User: The target is phosphopantetheine adenylyltransferase from Halobacteria.

Target sequence: MNVALGGTFDPVHDGHLALFARAFELGDVTVGLTSDELAPKTRHVDRYVRPFEERKRDLLDELEPLAEEHDREFEIRTLTEPTGIATEPGFDVLIVSPETKDGGARINEIREERGLPPLDIEVVDHVPAEDGKRISSTRIVRGEIDRHGNLTPDRDGREATRPDADGA

Starting minibinder: SLLSEAQIEEVFRIMDEDPALTRRMKDANYDGNHEDMQRAAREFVAKHSDRLGDNPRKVEFLIMLMLMMDPDD

In silico complex, binder last:
């Protein structure tokens, strides 16, 4: 009934919405939102990440209609370290993506050490962008795609086209 | 938490101060090379042991988990 997931969500995109929708199907949701100190430490690509309060405001705007649609409750908790909320008692499910699945297994190692039951690790597949690659926040920030995964052809002025568009 | 808030903050400060080794850990994780990632994390802890030495295996595990749970997606 109690579902956990975490992230930086800068910006929120359709891939994240798929994670949220699945979480609300399963139960009430606690979303861990990375602090401004944690977010740059976890990221492979160095890029600007908006301040926590801006990210939280946008995250609330995305979560509220989904929670209402599914007749569920949610809360946002600050993550200051990577084990976050997922090593606390009272959670049943951890939502992950394919690339964070192994981190979910490590969370369950910590839970075992603490005498907690393992979380059910729910893997939600990526949402593909128009070019068949996954939607990611970094691609949006770089101007390759919008939040729905549509290619943004005027990003450098010239280069992005839809994968199947001839002459467009 | 595996570590106190103060210990986590110190890890973060050292990562900022040692960008080359931090980059190596992040690149190894991105490439799926978990053996090299673990070696780099152990090197990080050993190199900075005067500031991180109380629980070197816990610090190593925290760093590994932090990178594997990359929330950029």
């Amino acid at each position: 009934m109690n579902v956990a997931l975490g992230g930086t969500f800068d910006p929120v995109h359709d891939g994240h919405l798929a994670l949220f929708a699945r979480a609300f199907e399963l139960g009430d949701v606690t979303v861990g939102l990375t602090s401004d100190e944690l977010a740059p430490k976890t990221r492979h690509v160095d890029r600007y990440v908006r301040p926590f309060e801006e990210r939280k405001r946008d995250l609330l705007d995305e979560l509220e209609p989904l929670a209402e649609e599914h007749d569920r409750e949610f809360e946002i908790r600050t993550l200051t370290e990577p084990t976050g909320i997922a090593t606390e008692p009272g959670f049943d499910v951890l939502i992950v993506s394919p690339e964070t699945k192994d981190g979910g297994a490590r969370i369950n190692e910590i839970r075992e050490e603490r005498g907690l039951p393992p979380l059910d690790i729910e893997v939600v597949d990526h949402v593909p962008a128009e070019d068949g690659k996954r939607i990611s926040s970094t691609r949006i920030v770089r101007g390759e795609i919008d939040r729905h995964g549509n290619l943004t052809p005027d990003r450098d002025g010239r280069e992005a086209t839809r994968p199947d568009a001839d002459g467009a | 938490s595996l570590l106190s808030e103060a210990q986590i903050e110190e890890v973060f400060r050292i990562m900022d101060e040692d960008p080359a080794l931090t980059r190596r850990m992040k690149d190894a994780n991105y490439d799926g090379n978990h053996e090299d990632m673990q070696r780099a994390a152990r090197e990080f802890v050993a190199k900075h042991s005067d500031r991180l030495g109380d629980n070197p295996r816990k610090v190593e595990f925290l760093i590994m988990l932090m990178l594997m749970m990359d929330p950029d997606d």

All structures and binding outcomes here are computational predictions, and none has been measured.

What does mutating the binder's Asp36 to Glu do?

Expert: Predicted binding is essentially unchanged, so Asp36 stays. Neither acidic side chain makes a lasting contact with the target from this spot in helix 3.

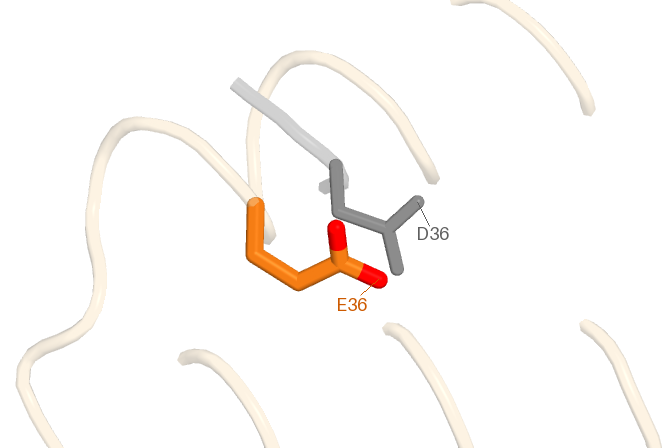
Asp36 to Glu, with the old side chain gray and the new one orange; target residues, blue in these close-ups, are too distant to appear. In every panel, a dashed line is a polar contact in that particular model; only those that persist from model to model count as bonds in the text.

User: What about Glu9 to Lys?

Expert: This mutation is expected to enhance affinity and is carried forward. It reverses a charge in helix 1, but neither residue steadily touches the target, so direct contacts don't explain the gain.

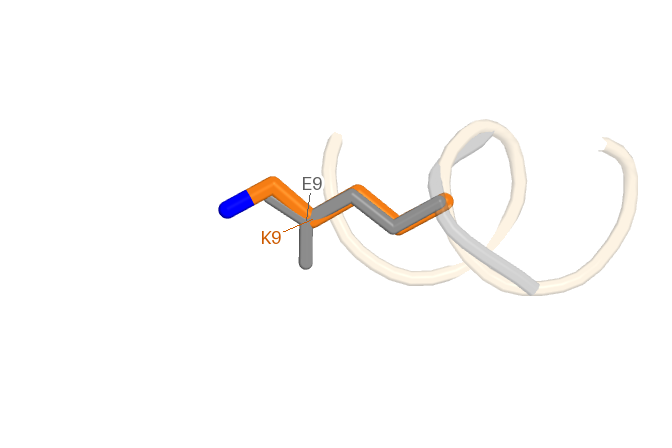
Glu9 to Lys, with no target residue near enough to show.

User: And Lys26 to Phe together with Leu65 to Lys?

Expert: The pair is predicted to weaken binding greatly and is dropped. Lys26, in helix 2, hydrogen-bonds to the target backbone at Pro40 and Arg43, while Leu65, in helix 4, rests against the target's Pro82, Thr83, Gly103 and Ile107. The variant cannot be placed reliably on the target. Losing hydrogen bonds or burying a charge could each be responsible.

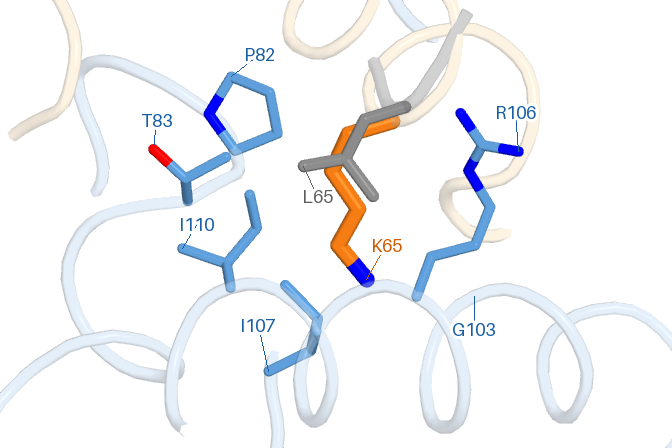
Leu65 to Lys, with target Pro82, Thr83, Gly103 and Ile107.

User: How does Met69 to Leu fare?

Expert: It is computed to be neutral, and Met69 stays. This residue in the binder's tail exchanges contact with target Gly103 for Gly6 and Thr42, while binder Ser1 leaves target Glu81. The two hydrophobic side chains seem to serve about equally.

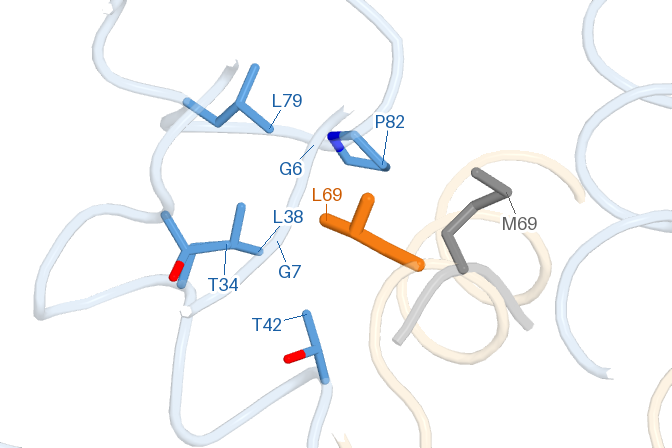
Met69 to Leu, with target Gly6, Leu38, Thr42 and Pro82.

User: What happens with Met66 to Glu?

Expert: The variant is expected to be a much weaker binder and is set aside. Met66, in helix 4, lies against the target's Leu38, Lys41, Thr42 and Pro82. Glutamate keeps these neighbors except Thr42, and burying its charge beside leucine and proline probably costs more than new hydrogen bonds elsewhere repay.

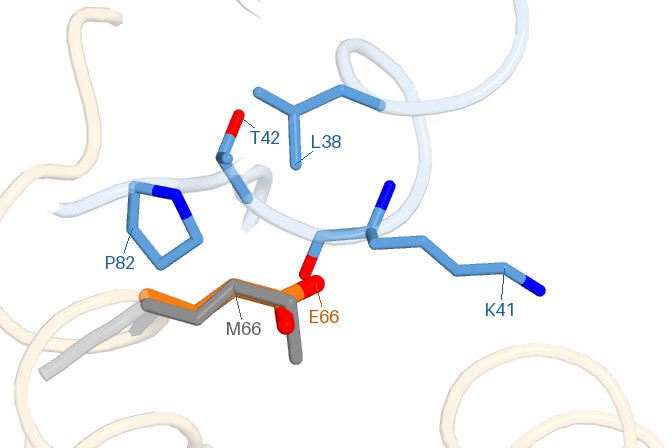
Met66 to Glu, with target Leu38, Lys41, Thr42 and Pro82.

User: What about Arg23 to Asn with Tyr30 to Asn?

Expert: These helix 2 mutations are predicted to diminish binding, so neither is kept. Arg23 hydrogen-bonds to the backbone of target His44, which the shorter asparagine apparently cannot reach. Asn30 touches His44 as tyrosine does and adds a hydrogen bond. The lost arginine contact or the lost aromatic ring could matter.

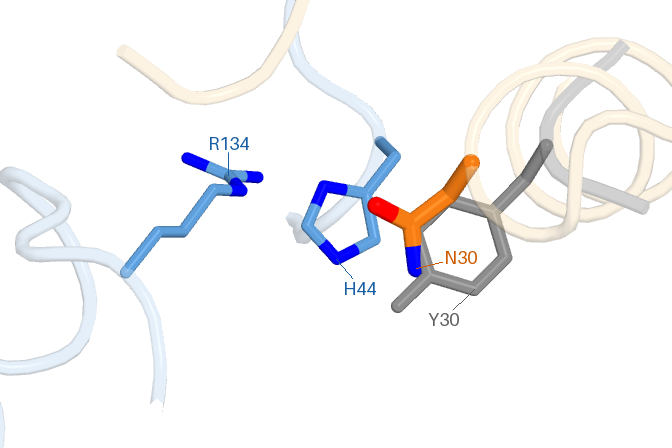
Tyr30 to Asn, with target His44 and Arg134.

User: And Asn29 to Gln with Ile63 to Glu?

Expert: Together they are predicted to strengthen binding greatly, and both join Lys9 in the best design so far. In helix 4, Ile63 has no stable target partner, whereas Glu63 forms a salt bridge with target Arg106. Position 29, in helix 2, makes no lasting contact either way. The binder also shifts, bringing its Phe61 and Met64 onto target Pro82 in place of Leu62. The charge pairing plausibly helps, though neither mutation is tested alone.

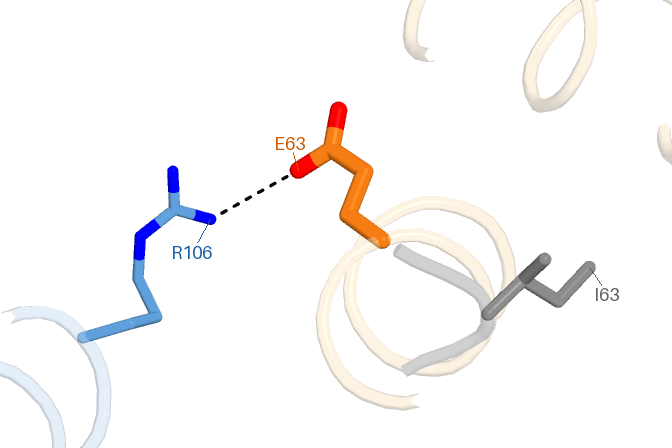
Ile63 to Glu, with target Arg106.

User: How about Tyr30 to Gln with Leu65 to Trp?

Expert: This combination is computed to be strongly unfavorable and is discarded. Gln30 still touches target His44. Trp65 retains leucine's contacts with target Lys41 and Pro82 and adds a hydrogen bond to the Lys41 backbone. However, binder Lys26 and Asp27 lose hydrogen bonds to target Pro40 and His44, respectively. The bulky ring may disturb the fit, but Gln30 could contribute too.

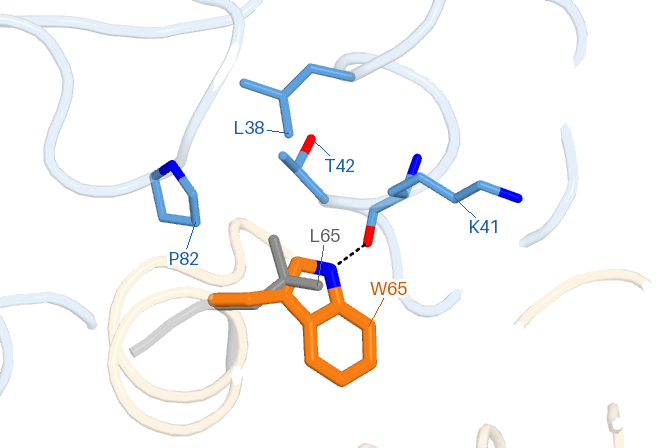
Leu65 to Trp, with target Leu38, Lys41, Thr42 and Pro82.

User: What does Met69 to Phe do?

Expert: It is predicted to boost binding and becomes part of the best design so far. In the shifted binder, Met69 lies along the target's Thr42, Arg43 and His44. Phenylalanine instead nestles among target Thr34, Leu38, Thr42, Leu79 and Pro82, a largely nonpolar pocket that its rigid ring probably fills well.

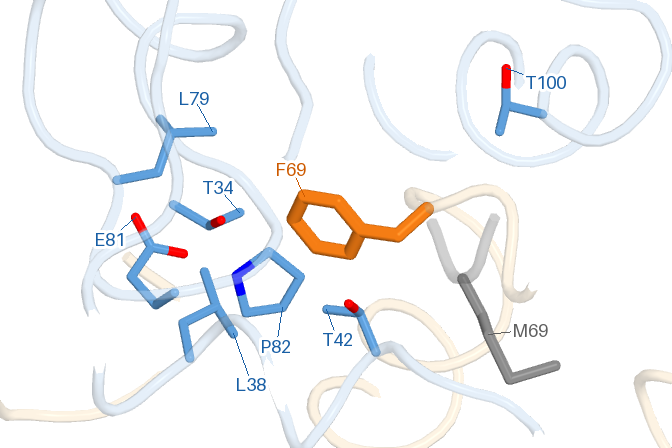
Met69 to Phe, with target Thr34, Leu38, Thr42, Leu79 and Pro82.

User: And Met64 to Leu with Met68 to Phe?

Expert: The pair is expected to reduce affinity, so both helix 4 methionines stay. Leu64 keeps target Pro82 and Arg106 but trades Ile107 for Thr83 and Ile110. Phe68 keeps target Pro82, Gly103 and Ile107 and adds Leu94. These contacts offer no clear explanation, although flexible methionine may fit better at one or both positions.

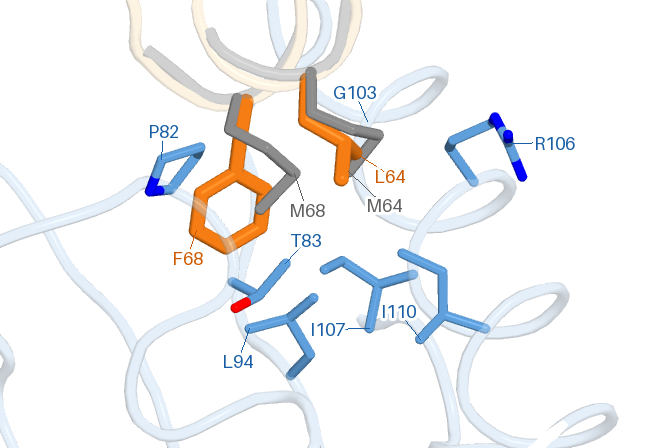
Met64 to Leu and Met68 to Phe, with target Pro82, Leu94, Arg106 and Ile107.

User: What about Leu65 to Tyr?

Expert: A large loss of affinity is predicted, and Leu65 is retained. Tyrosine keeps the contacts with target Lys41 and Pro82, reaches Leu38, and hydrogen-bonds to the backbone of Lys41 and Thr42. Yet, as in the tryptophan variant, binder Met15 leaves target Lys41 and binder Lys26 loses its bond to target Pro40. A large ring here seems to dislodge neighboring contacts.

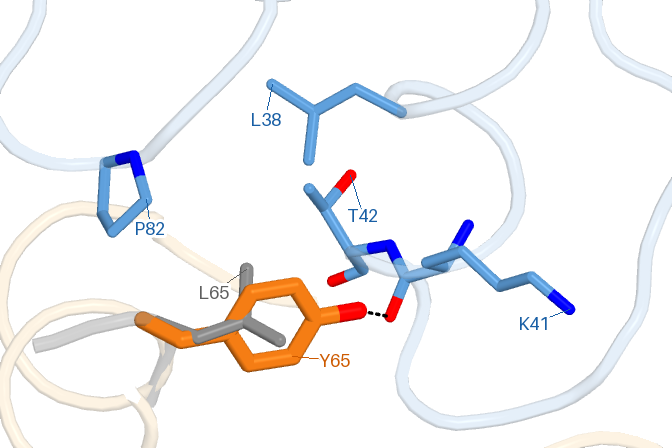
Leu65 to Tyr, with target Leu38, Lys41, Thr42 and Pro82.

User: How does Lys26 to His fare?

Expert: Expected affinity is about the same, so Lys26 remains. Lysine hydrogen-bonds to the target backbone at Pro40 and Arg43, and histidine does so at Lys41 and Arg43. Unlike phenylalanine, both side chains can donate hydrogen bonds, which may be what this site needs.

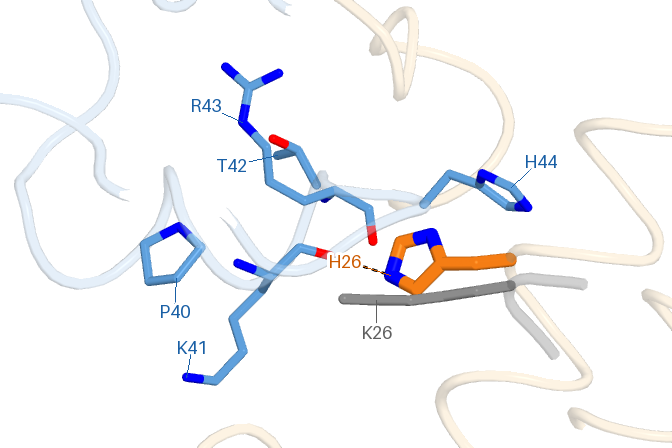
Lys26 to His, with target Pro40 through His44.

User: What about Arg57 to Asn with Phe69 to Gln?

Expert: This variant is expected to be a weaker binder and is not adopted. Asn57, in helix 4, loses arginine's salt bridge with target Glu113. Gln69 leaves the nonpolar pocket for target Thr42, Arg43 and His44, bonding to the His44 backbone. The bridge from binder Glu63 to target Arg106 also disappears. Either mutation could contribute.

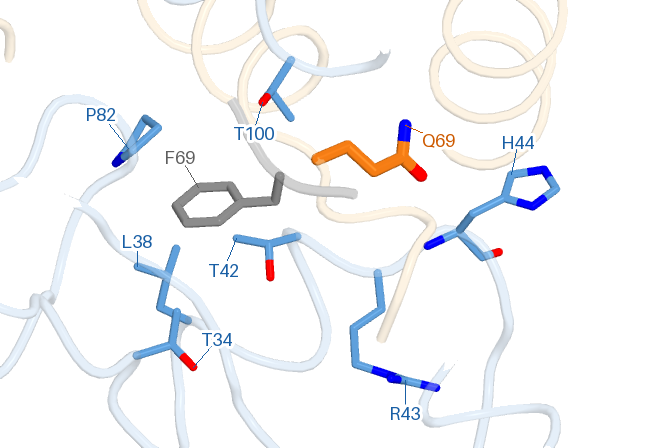
Phe69 to Gln, with target Leu38, Thr42, Arg43 and His44.

User: And Phe69 to Asp?

Expert: It is predicted to weaken binding, so Phe69 stays. Aspartate takes up the same target contacts as glutamine, and binder Glu63 again loses its salt bridge. This single mutation suggests that a hydrogen bond to target His44 cannot make up for vacating the pocket.

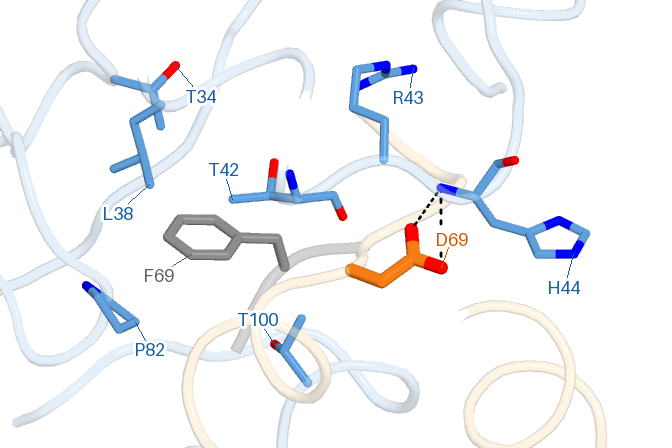
Phe69 to Asp, with target Leu38, Thr42, Arg43 and His44.

User: What does His34 to Lys do?

Expert: Computed binding hardly changes, and His34 is kept. Histidine, in helix 3, only grazes target Asp102, while lysine forms a salt bridge with it. Binder Glu60 also comes near target Glu113, and repulsion between them may offset any gain.

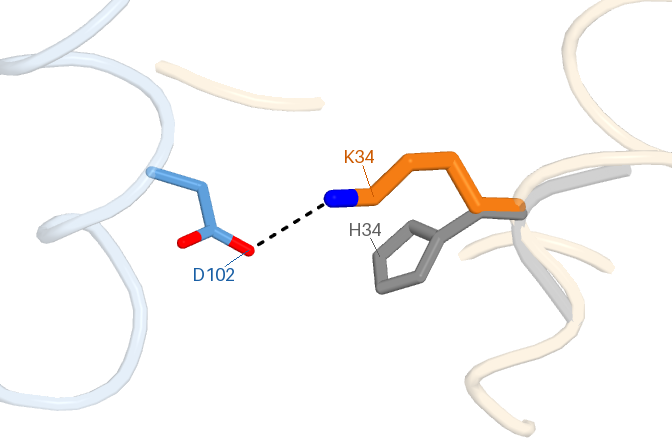
His34 to Lys, with target Asp102.

User: Which design is best overall, and what does this target want from a binder?

Expert: The best design carries Glu9 to Lys, Asn29 to Gln, Ile63 to Glu and Met69 to Phe. It is expected to be a much stronger binder than the starting design, and its interface is modelled with confidence.

Final sequence: SLLSEAQIKEVFRIMDEDPALTRRMKDAQYDGNHEDMQRAAREFVAKHSDRLGDNPRKVEFLEMLMLMFDPDD

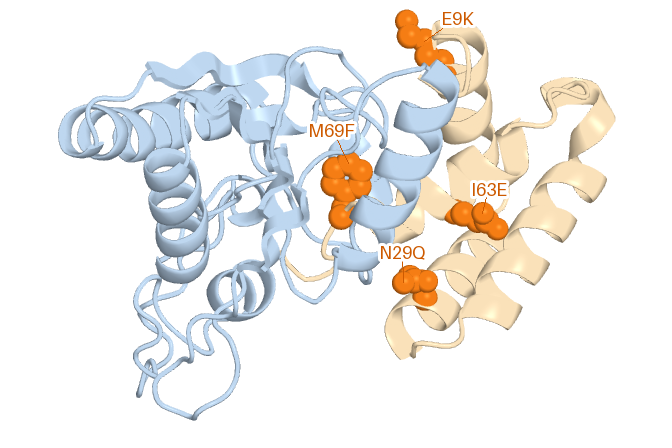
The final complex, with the target pale blue, the binder pale orange and the mutated side chains as orange spheres.

The predictions favor a hydrophobic center around the target's Leu38, Pro82 and Ile107, with binder Phe69 in the pocket, leucine at 65 and methionines retained at 64, 66 and 68. Around it, they favor binder Glu63 and Arg57 facing target Arg106 and Glu113, and hydrogen-bond donors at 23 and 26 reaching the target backbone from Pro40 to His44, though this evidence comes mostly from paired mutations. Binder Lys9 is favored without an evident contact.

They argue against large rings or, less certainly, lysine at binder position 65, an acid at 66, and polar replacements for Phe69. Extra hydrogen bonds or salt bridges bring no assured gain in predicted affinity, especially when they disturb the existing fit.